A nanobody against the flagellar protein FliS

We start with a 123-residue nanobody whose three binding loops rest against helices of the flagellar protein FliS from Caulobacteraceae. Every structure and outcome here is computed from models of the interface, not measured.

The target sequence: MTNTAYGRASMAYRASGLLIHEPASVALALHQKLYAAVTSASLAGEQNRLDEMSSHVQTASSILTAMRMHMNFELAGPDGRQLERFYHRLQRRIVNAAMLRDGSPEWSEITGQIRGVMLGLSKATSRQH

The starting nanobody: QVQLQESGGGLVQAGGSLRLSCTASGRTFSTNNMGWFRQAPGKEREFVATVNLAVGITDYADSVKGRFTISRDNAKNTVYLQMNSLKPEDTAVYYCAASRIFRTIDLSDFRYWGQGTQVTVSS

Backbone model:
């Protein structure tokens, strides 16, 4: 049973290692690139630089597609399906935010969610022994 | 910048039920995980339950698994703790807590805390 303190730490590590073929550090690097692309899209949108914003959105979508292709939801169990829905929804939210006249509140929520995952992954990589 | 307000505590007989509520206000857009911790007299604060606000992934302490259910209502910025089959050892002050981390049960990862609500289970 994995409901002990070790079990909870293992669950956090499993969530951070959704990309089952890669270590948590690679997952963190991909989320860092995603965060940068979304932040750049947000900034470009605020400056009314719509072609630049669109380019950053395309980059973010490509990163999300790559991440989803490497996920193994069957090995992640019930939480894996919820995590798959998270990334699918996130991709839709990014595209929708780019279509808003004022996307700033939506961009703030999107970047907050990505950063929340990065903080968890960063904690997991510090414990890789 | 995030304020948490608990409600729903009280006195209940063993075997009974209570539902705690916690409403978040302020700059909640970067709050990703919310949950409950409890502190019994003479004991350290301990994890009870958490839920991820985006996708609903939940975690429970072994001592409450199967008896307590955490849920969320994002439209109201509220999480609930349904506590069934209560035991005297569930007696504690229950604290609502919030974290920027996507998924965690570590007390040190929770930046925002409510004032606490007393739950007393009599035998």
């Amino acid at each position: 049973m994995t409901n002990t303190a070790y079990g909870r730490a293992s669950m956090a590590y499993r969530a951070s290692g959704l990309l089952i073929h890669e270590p948590a550090s690679v997952a963190l690097a991909l989320h860092q690139k995603l965060y940068a692309a979304v932040t750049s899209a947000s900034l470009a949108g605020e400056q009314n630089r719509l072609d630049e914003m669109s380019s950053h959105v395309q980059t973010a979508s490509s990163i999300l597609t790559a991440m989803r292709m490497h996920m193994n939801f069957e090995l992640a169990g019930p939480d894996g399906r919820q995590l798959e829905r998270f990334y699918h929804r996130l991709q839709r939210r990014i595209v929708n935010a780019a279509m808003l006249r004022d996307g700033s509140p939506e961009w703030s929520e999107i970047t907050g969610q990505i950063r929340g995952v990065m903080l968890g992954l960063s904690k997991a990589t510090s414990r890789q022994h | 910048q995030v304020q948490l307000q608990e409600s729903g505590g009280g006195l209940v007989q063993a075997g009974g039920s209570l539902r705690l509520s916690c409403t978040a206000s302020g700059r909640t857009f970067s709050t990703n995980n919310m949950g409950w911790f409890r502190q019994a007299p003479g004991k350290e604060r301990e994890f009870v339950a958490t839920v991820n606000l985006a996708v609903g992934i939940t975690d429970y302490a072994d001592s409450v698994k199967g008896r307590f259910t955490i849920s969320r209502d994002n439209a109201k910025n509220t999480v609930y703790l349904q506590m069934n089959s209560l035991k005297p050892e569930d007696t504690a002050v229950y604290y609502c807590a919030a974290s920027r981390i996507f998924r965690t049960i570590d007390l040190s990862d929770f930046r925002y805390w409510g004032q606490g609500t007393q739950v007393t289970v009599s035998s």

Numbering runs sequentially along each chain, without an antibody scheme. The binder's CDR1 lies by target Ser108 and Gly112, and CDR2 follows the target helix from Asp79 to Arg89. CDR3 covers a hydrophobic patch and forms salt bridges around it. Each candidate mutates the best binder so far, the incumbent.

We begin with Gly56→Phe and Phe102→Asp. Gly56, in CDR2, grazes target Gln82. Phe102, in CDR3, sits on the target's Leu83, Phe86 and Val117 and shares a backbone hydrogen bond with its Gly116. The candidate is predicted to bind far less readily. It has no reliable pose, plausibly because a charge suits that oily patch poorly, though the bulk at 56 may also matter.

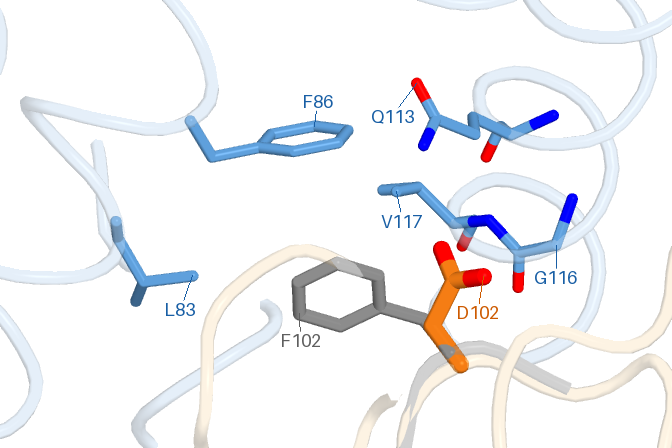
Phe102→Asp overlaid on the earlier pose near target Leu83, Phe86 and Val117, with the old side chain gray, the new one orange and target residues blue. In every panel, a dashed line is a polar contact in that particular model; the text counts only contacts that most of the models share.

Next come Ala54→Val and Ile105→Arg. Ala54, in CDR2, touches target Phe86 and hydrogen-bonds through its backbone to target Arg89, while Ile105, in CDR3, has no lasting partner. Of the two designs, the better predicted binder is the incumbent, by far. The candidate's placement is uncertain. Branched valine may crowd the helix, but we cannot separate that from the added charge.

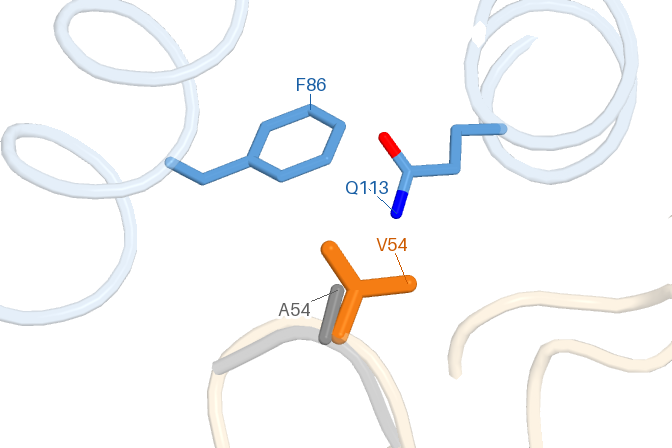
Ala54→Val on the earlier pose, near target Phe86 and Gln113.

Now take Val55→Arg with Phe102→Leu. Val55, in CDR2, rests against target Gln82 and Phe86, beside the patch under the binder's Phe102. The predicted outcome is a large loss of affinity. No dependable pose emerges, perhaps because both mutations disturb the hydrophobic cover over target Phe86.

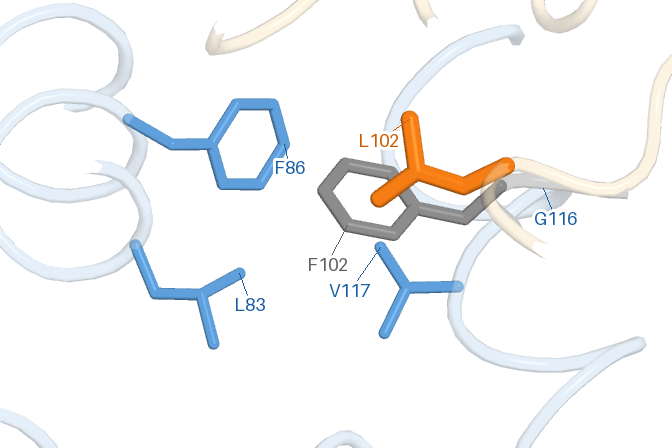
Phe102→Leu on the earlier pose, near target Leu83, Phe86 and Val117.

Asn32→Arg and Gly56→Ser replace a CDR1 residue that hydrogen-bonds to the backbone of target Gly112, and the glycine beside target Gln82. According to the prediction, they make the binder much worse at holding FliS. The new contacts are unresolved, but arginine may be too long for a site so near the target's backbone.

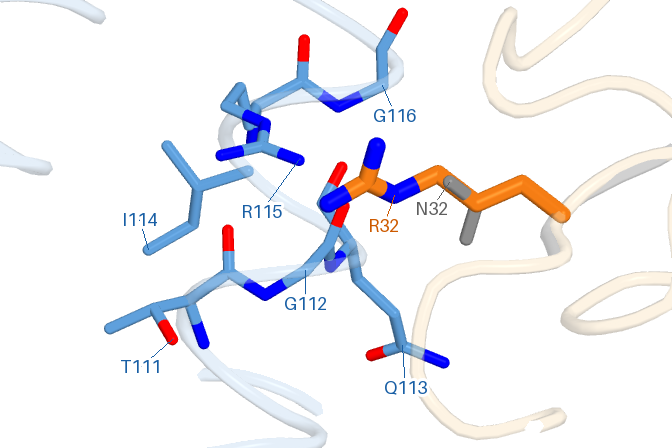
Asn32→Arg on the earlier pose, near target Gly112, Gln113 and Arg115.

Within CDR3, we have Arg100→Lys with Phe102→Asp. Arg100 sits near the like charge of target Arg115, and Phe102 on the hydrophobic patch. The pair leaves computed binding about as it is, so the incumbent stays. The pose, however, is different. Lys100 has no steady partner, while Asp102 forms a salt bridge with the target's Arg115, hydrogen-bonds to its Tyr35 and Thr111, and touches its Thr39. These polar partners may compensate for the lost ring.

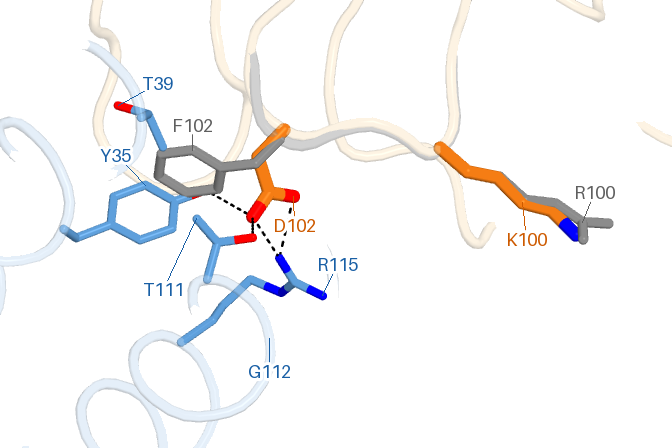
Phe102→Asp and Arg100→Lys near target Tyr35, Thr111 and Arg115, with the old binder overlaid on the new pose.

Phe102→Tyr, alone, adds a hydroxyl to the ring lying on target Leu83, Phe86 and Val117. The binder is now expected to bind far less readily, and it finds no settled pose. The patch probably offers neither room nor a partner for that hydroxyl.

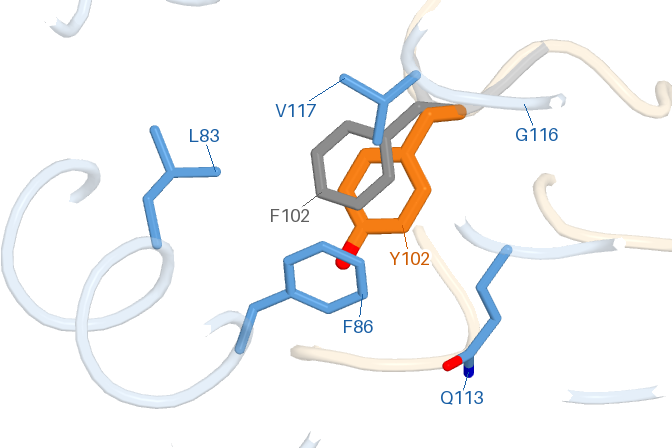
Phe102→Tyr on the earlier pose, near target Leu83, Phe86 and Val117.

Consider Ile105→Asn with Asp106→Thr, in CDR3. Ile105 makes no consistent contact, but Asp106 forms salt bridges with target Lys123 and Arg127. Between candidate and incumbent, the prediction strongly prefers the incumbent. The candidate cannot be placed reliably, and losing the acid opposite two basic residues is one likely cause.

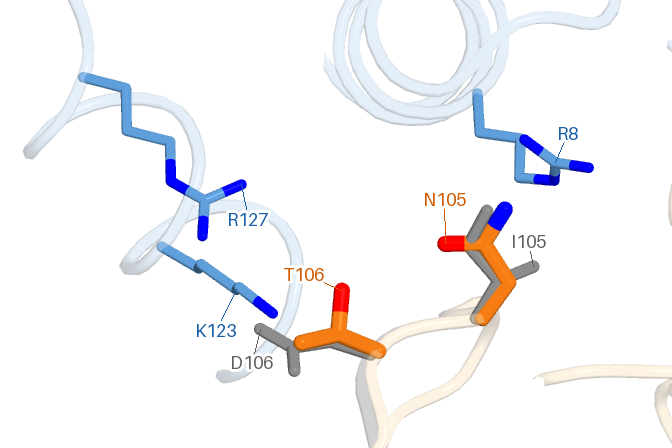
Asp106→Thr and Ile105→Asn on the earlier pose, near target Arg8, Lys123 and Arg127.

Asp59→Leu changes a CDR2 residue with no regular target contact. The computed result is a large drop in affinity, with no trustworthy pose. The contacts do not explain this one.

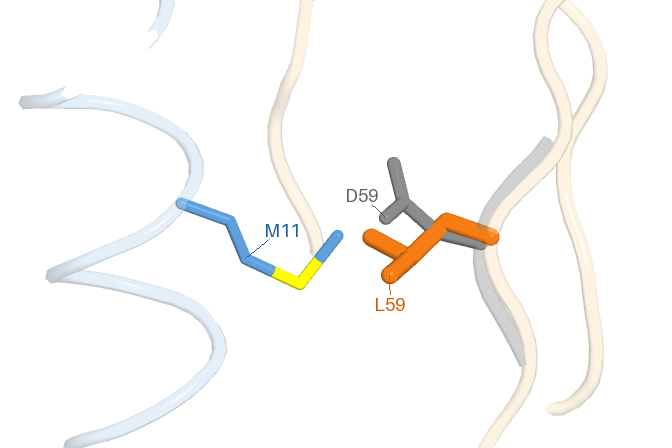
Asp59→Leu on the earlier pose, with target Met11.

Phe29→Ser and Ile57→Leu come together. Phe29, in CDR1, leans on target Ser108, and Ile57, in CDR2, on target Asp79, Gln82 and Leu83. The prediction has this binder holding the target better, and it becomes the incumbent. Ser29 now touches target Glu109, while Leu57 keeps the same partners. Serine may suit that polar edge, or leucine may fit more comfortably; neither is tested alone.

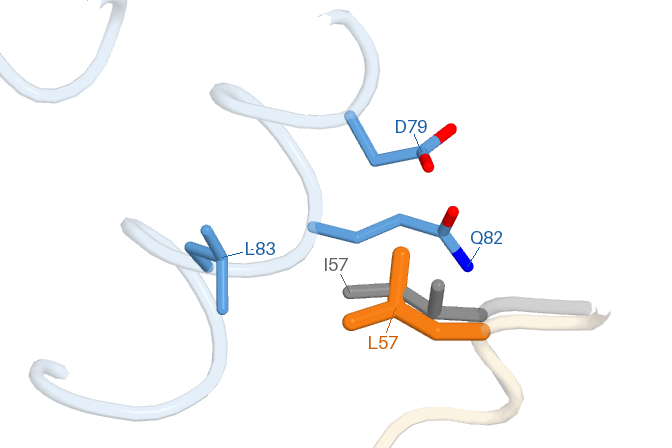
Ile57→Leu beside target Asp79, Gln82 and Leu83.

Arg100→Glu reverses the charge facing target Arg115. It strengthens modelled binding and is carried forward. Glu100 forms a salt bridge with that arginine, so the gain probably comes from turning repulsion into attraction.

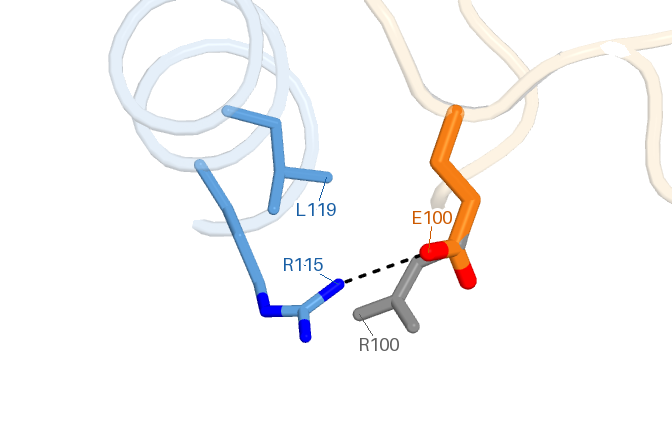
Arg100→Glu near target Arg115 and Leu119, with the old binder overlaid on the new pose.

Leu57→Asp puts an acid where leucine meets target Asp79, Gln82 and Leu83. The candidate is predicted to bind less readily than the incumbent. In a shifted pose, Asp57 touches target Gln82 and forms a salt bridge with target Arg85. The binder's Phe102 also reaches target Gln82, but its Gly56 loses a backbone hydrogen bond there. Apparently the new bridge does not repay the lost packing and bond.

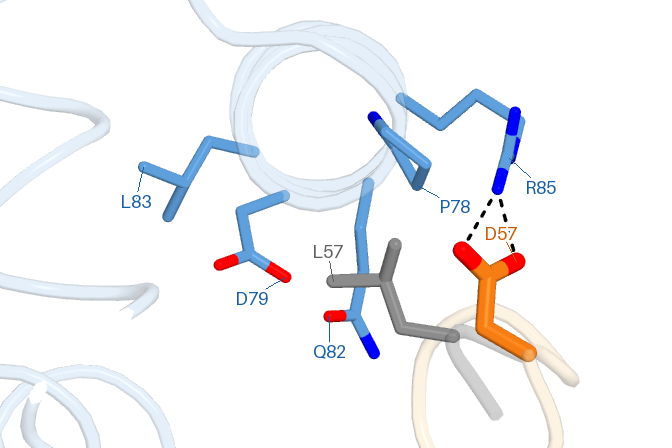
Leu57→Asp among target Asp79, Gln82, Leu83 and Arg85.

We turn to Val55→Leu with Ile101→Ser. Valine contacts target Gln82 and Phe86, and Ile101, in CDR3, lies against target Leu119. Of the two designs, the incumbent is much the better predicted binder. With no clear pose, we can only suspect crowding at 55, lost hydrophobic contact at 101, or both.

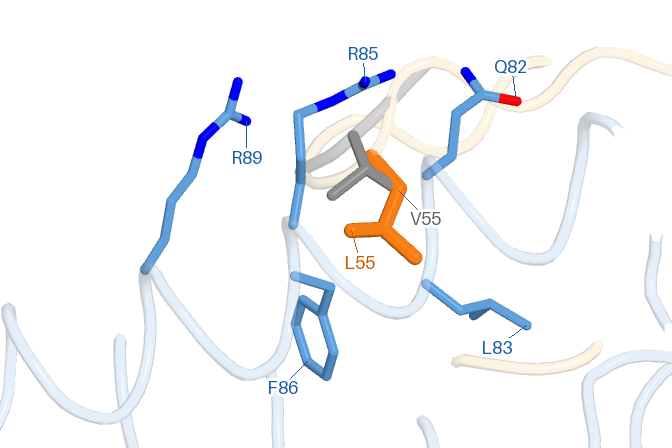
Val55→Leu on the earlier pose, near target Gln82, Arg85 and Phe86.

Next are Gly56→Ser and Ser108→Glu. The backbone of Gly56 hydrogen-bonds to target Gln82, and the binder's Ser108, in CDR3, has no stable contact. The predicted outcome is a gain of affinity, and both mutations join the incumbent. Ser56 keeps the backbone bond, Glu108 finds no steady partner, and Leu57 loses touch with target Leu83. These contacts leave the gain unexplained.

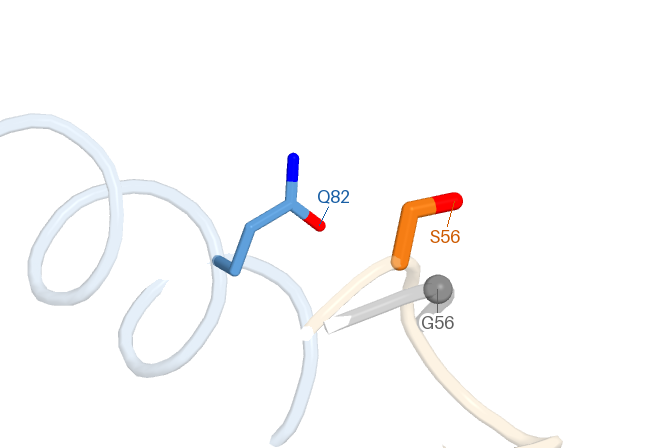
Gly56→Ser beside target Gln82.

Asn32→Leu and Asp109→Glu alter the residue bonded to target Gly112 and a CDR3 acid paired with target Lys123. According to the prediction, the binder becomes far worse at holding on. Its Glu109 keeps the salt bridge, while Leu32 rests on target Gln113 and Gly116 without the hydrogen bond. That missing bond seems the likelier cause.

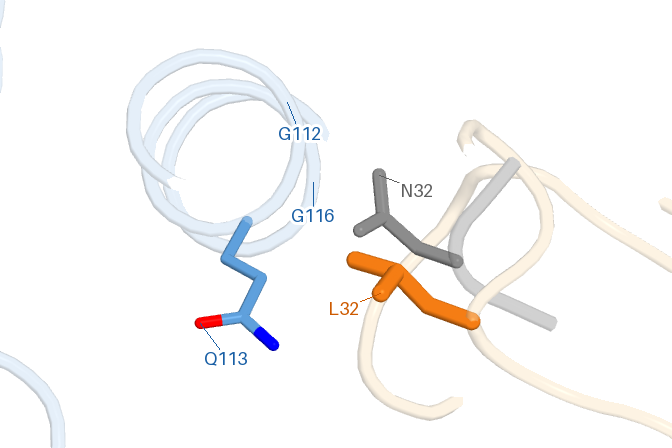
Asn32→Leu beside target Gly112, Gln113 and Gly116.

Glu100→Thr and Ile101→Thr change neighbors in CDR3. In this incumbent, Glu100 only brushes target Arg115, Gly116 and Leu119, while Ile101 still rests on that leucine. The pair greatly weakens computed binding and leaves the pose undetermined. Threonine may be too small and polar at 101, and the charge at 100 may help even at a distance.

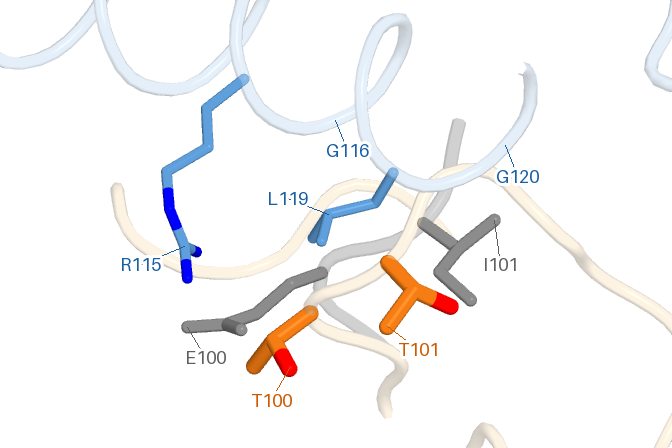
Glu100→Thr and Ile101→Thr on the earlier pose, near target Arg115 and Leu119.

Asn32→Gly and Asp109→Tyr replace the partners of target Gly112 and Lys123. This candidate is expected to bind far less readily, and no convincing pose appears. The likely reason is that glycine has no side chain for the hydrogen bond, and tyrosine no charge for the salt bridge.

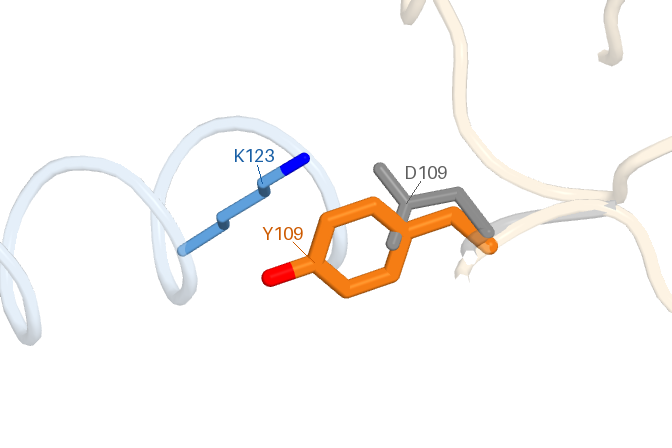
Asp109→Tyr on the earlier pose, near target Lys123.

Asn32→Leu and Ala54→Leu change the residues meeting target Gly112 and Phe86. Of candidate and incumbent, the better modelled binder is the incumbent, by a wide margin. Both leucines touch target Gln113, and Leu54 still meets target Phe86. The hydrogen bonds to target Gly112 and Arg89 vanish, and the binder's Val55 leaves target Arg85. Those losses seem to outweigh easing a repulsion between the binder's framework Arg72 and target Arg89.

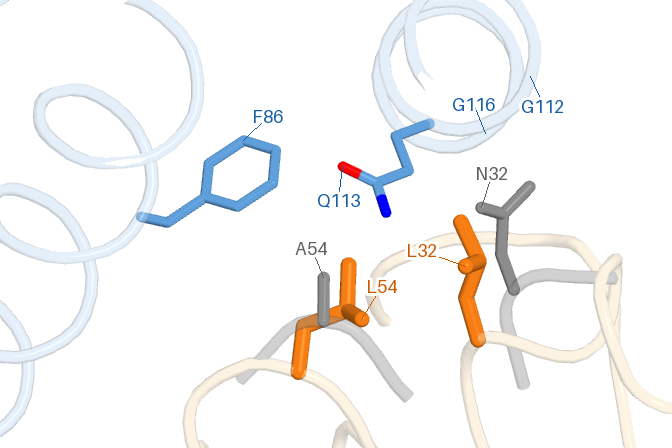
Ala54→Leu and Asn32→Leu beside target Phe86, Gly112 and Gln113.

The best design overall carries Phe29→Ser, Gly56→Ser, Ile57→Leu, Arg100→Glu and Ser108→Glu. It is predicted to bind far better than the start, with a confidently modelled interface.

Its sequence: QVQLQESGGGLVQAGGSLRLSCTASGRTSSTNNMGWFRQAPGKEREFVATVNLAVSLTDYADSVKGRFTISRDNAKNTVYLQMNSLKPEDTAVYYCAASEIFRTIDLEDFRYWGQGTQVTVSS

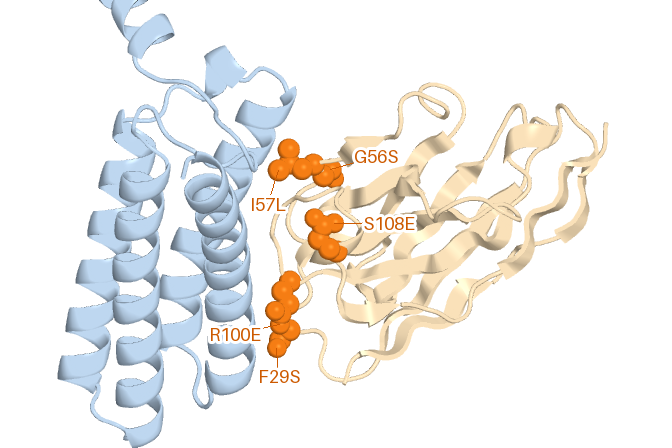
The final complex, with the target pale blue, the binder pale orange and side chains that differ from the start as orange spheres.

So what does FliS want from a binder? In this pose, the predictions favor a closely fitted hydrophobic center: phenylalanine at 102 on target Leu83, Phe86 and Val117, compact Ala54 and Val55 beside it, and Ile101 on target Leu119. Around that, they favor Asn32 bonding to the backbone of target Gly112, and matched charges, with acids at 106 and 109 facing target Lys123 and glutamate at 100 near target Arg115. The binder's Arg103, never varied, pairs with target Asp79. Leucine is preferred to aspartate at 57, while the support for binder Ser29, Ser56 and Glu108, like much of this picture, comes from paired mutations.

The predictions argue against even an added hydroxyl at 102, extra bulk at 32, 54 or 55, and removing the CDR3 acids. They also favor keeping the binder's Asp59, a reminder that a residue with no steady target contact is not necessarily free to change.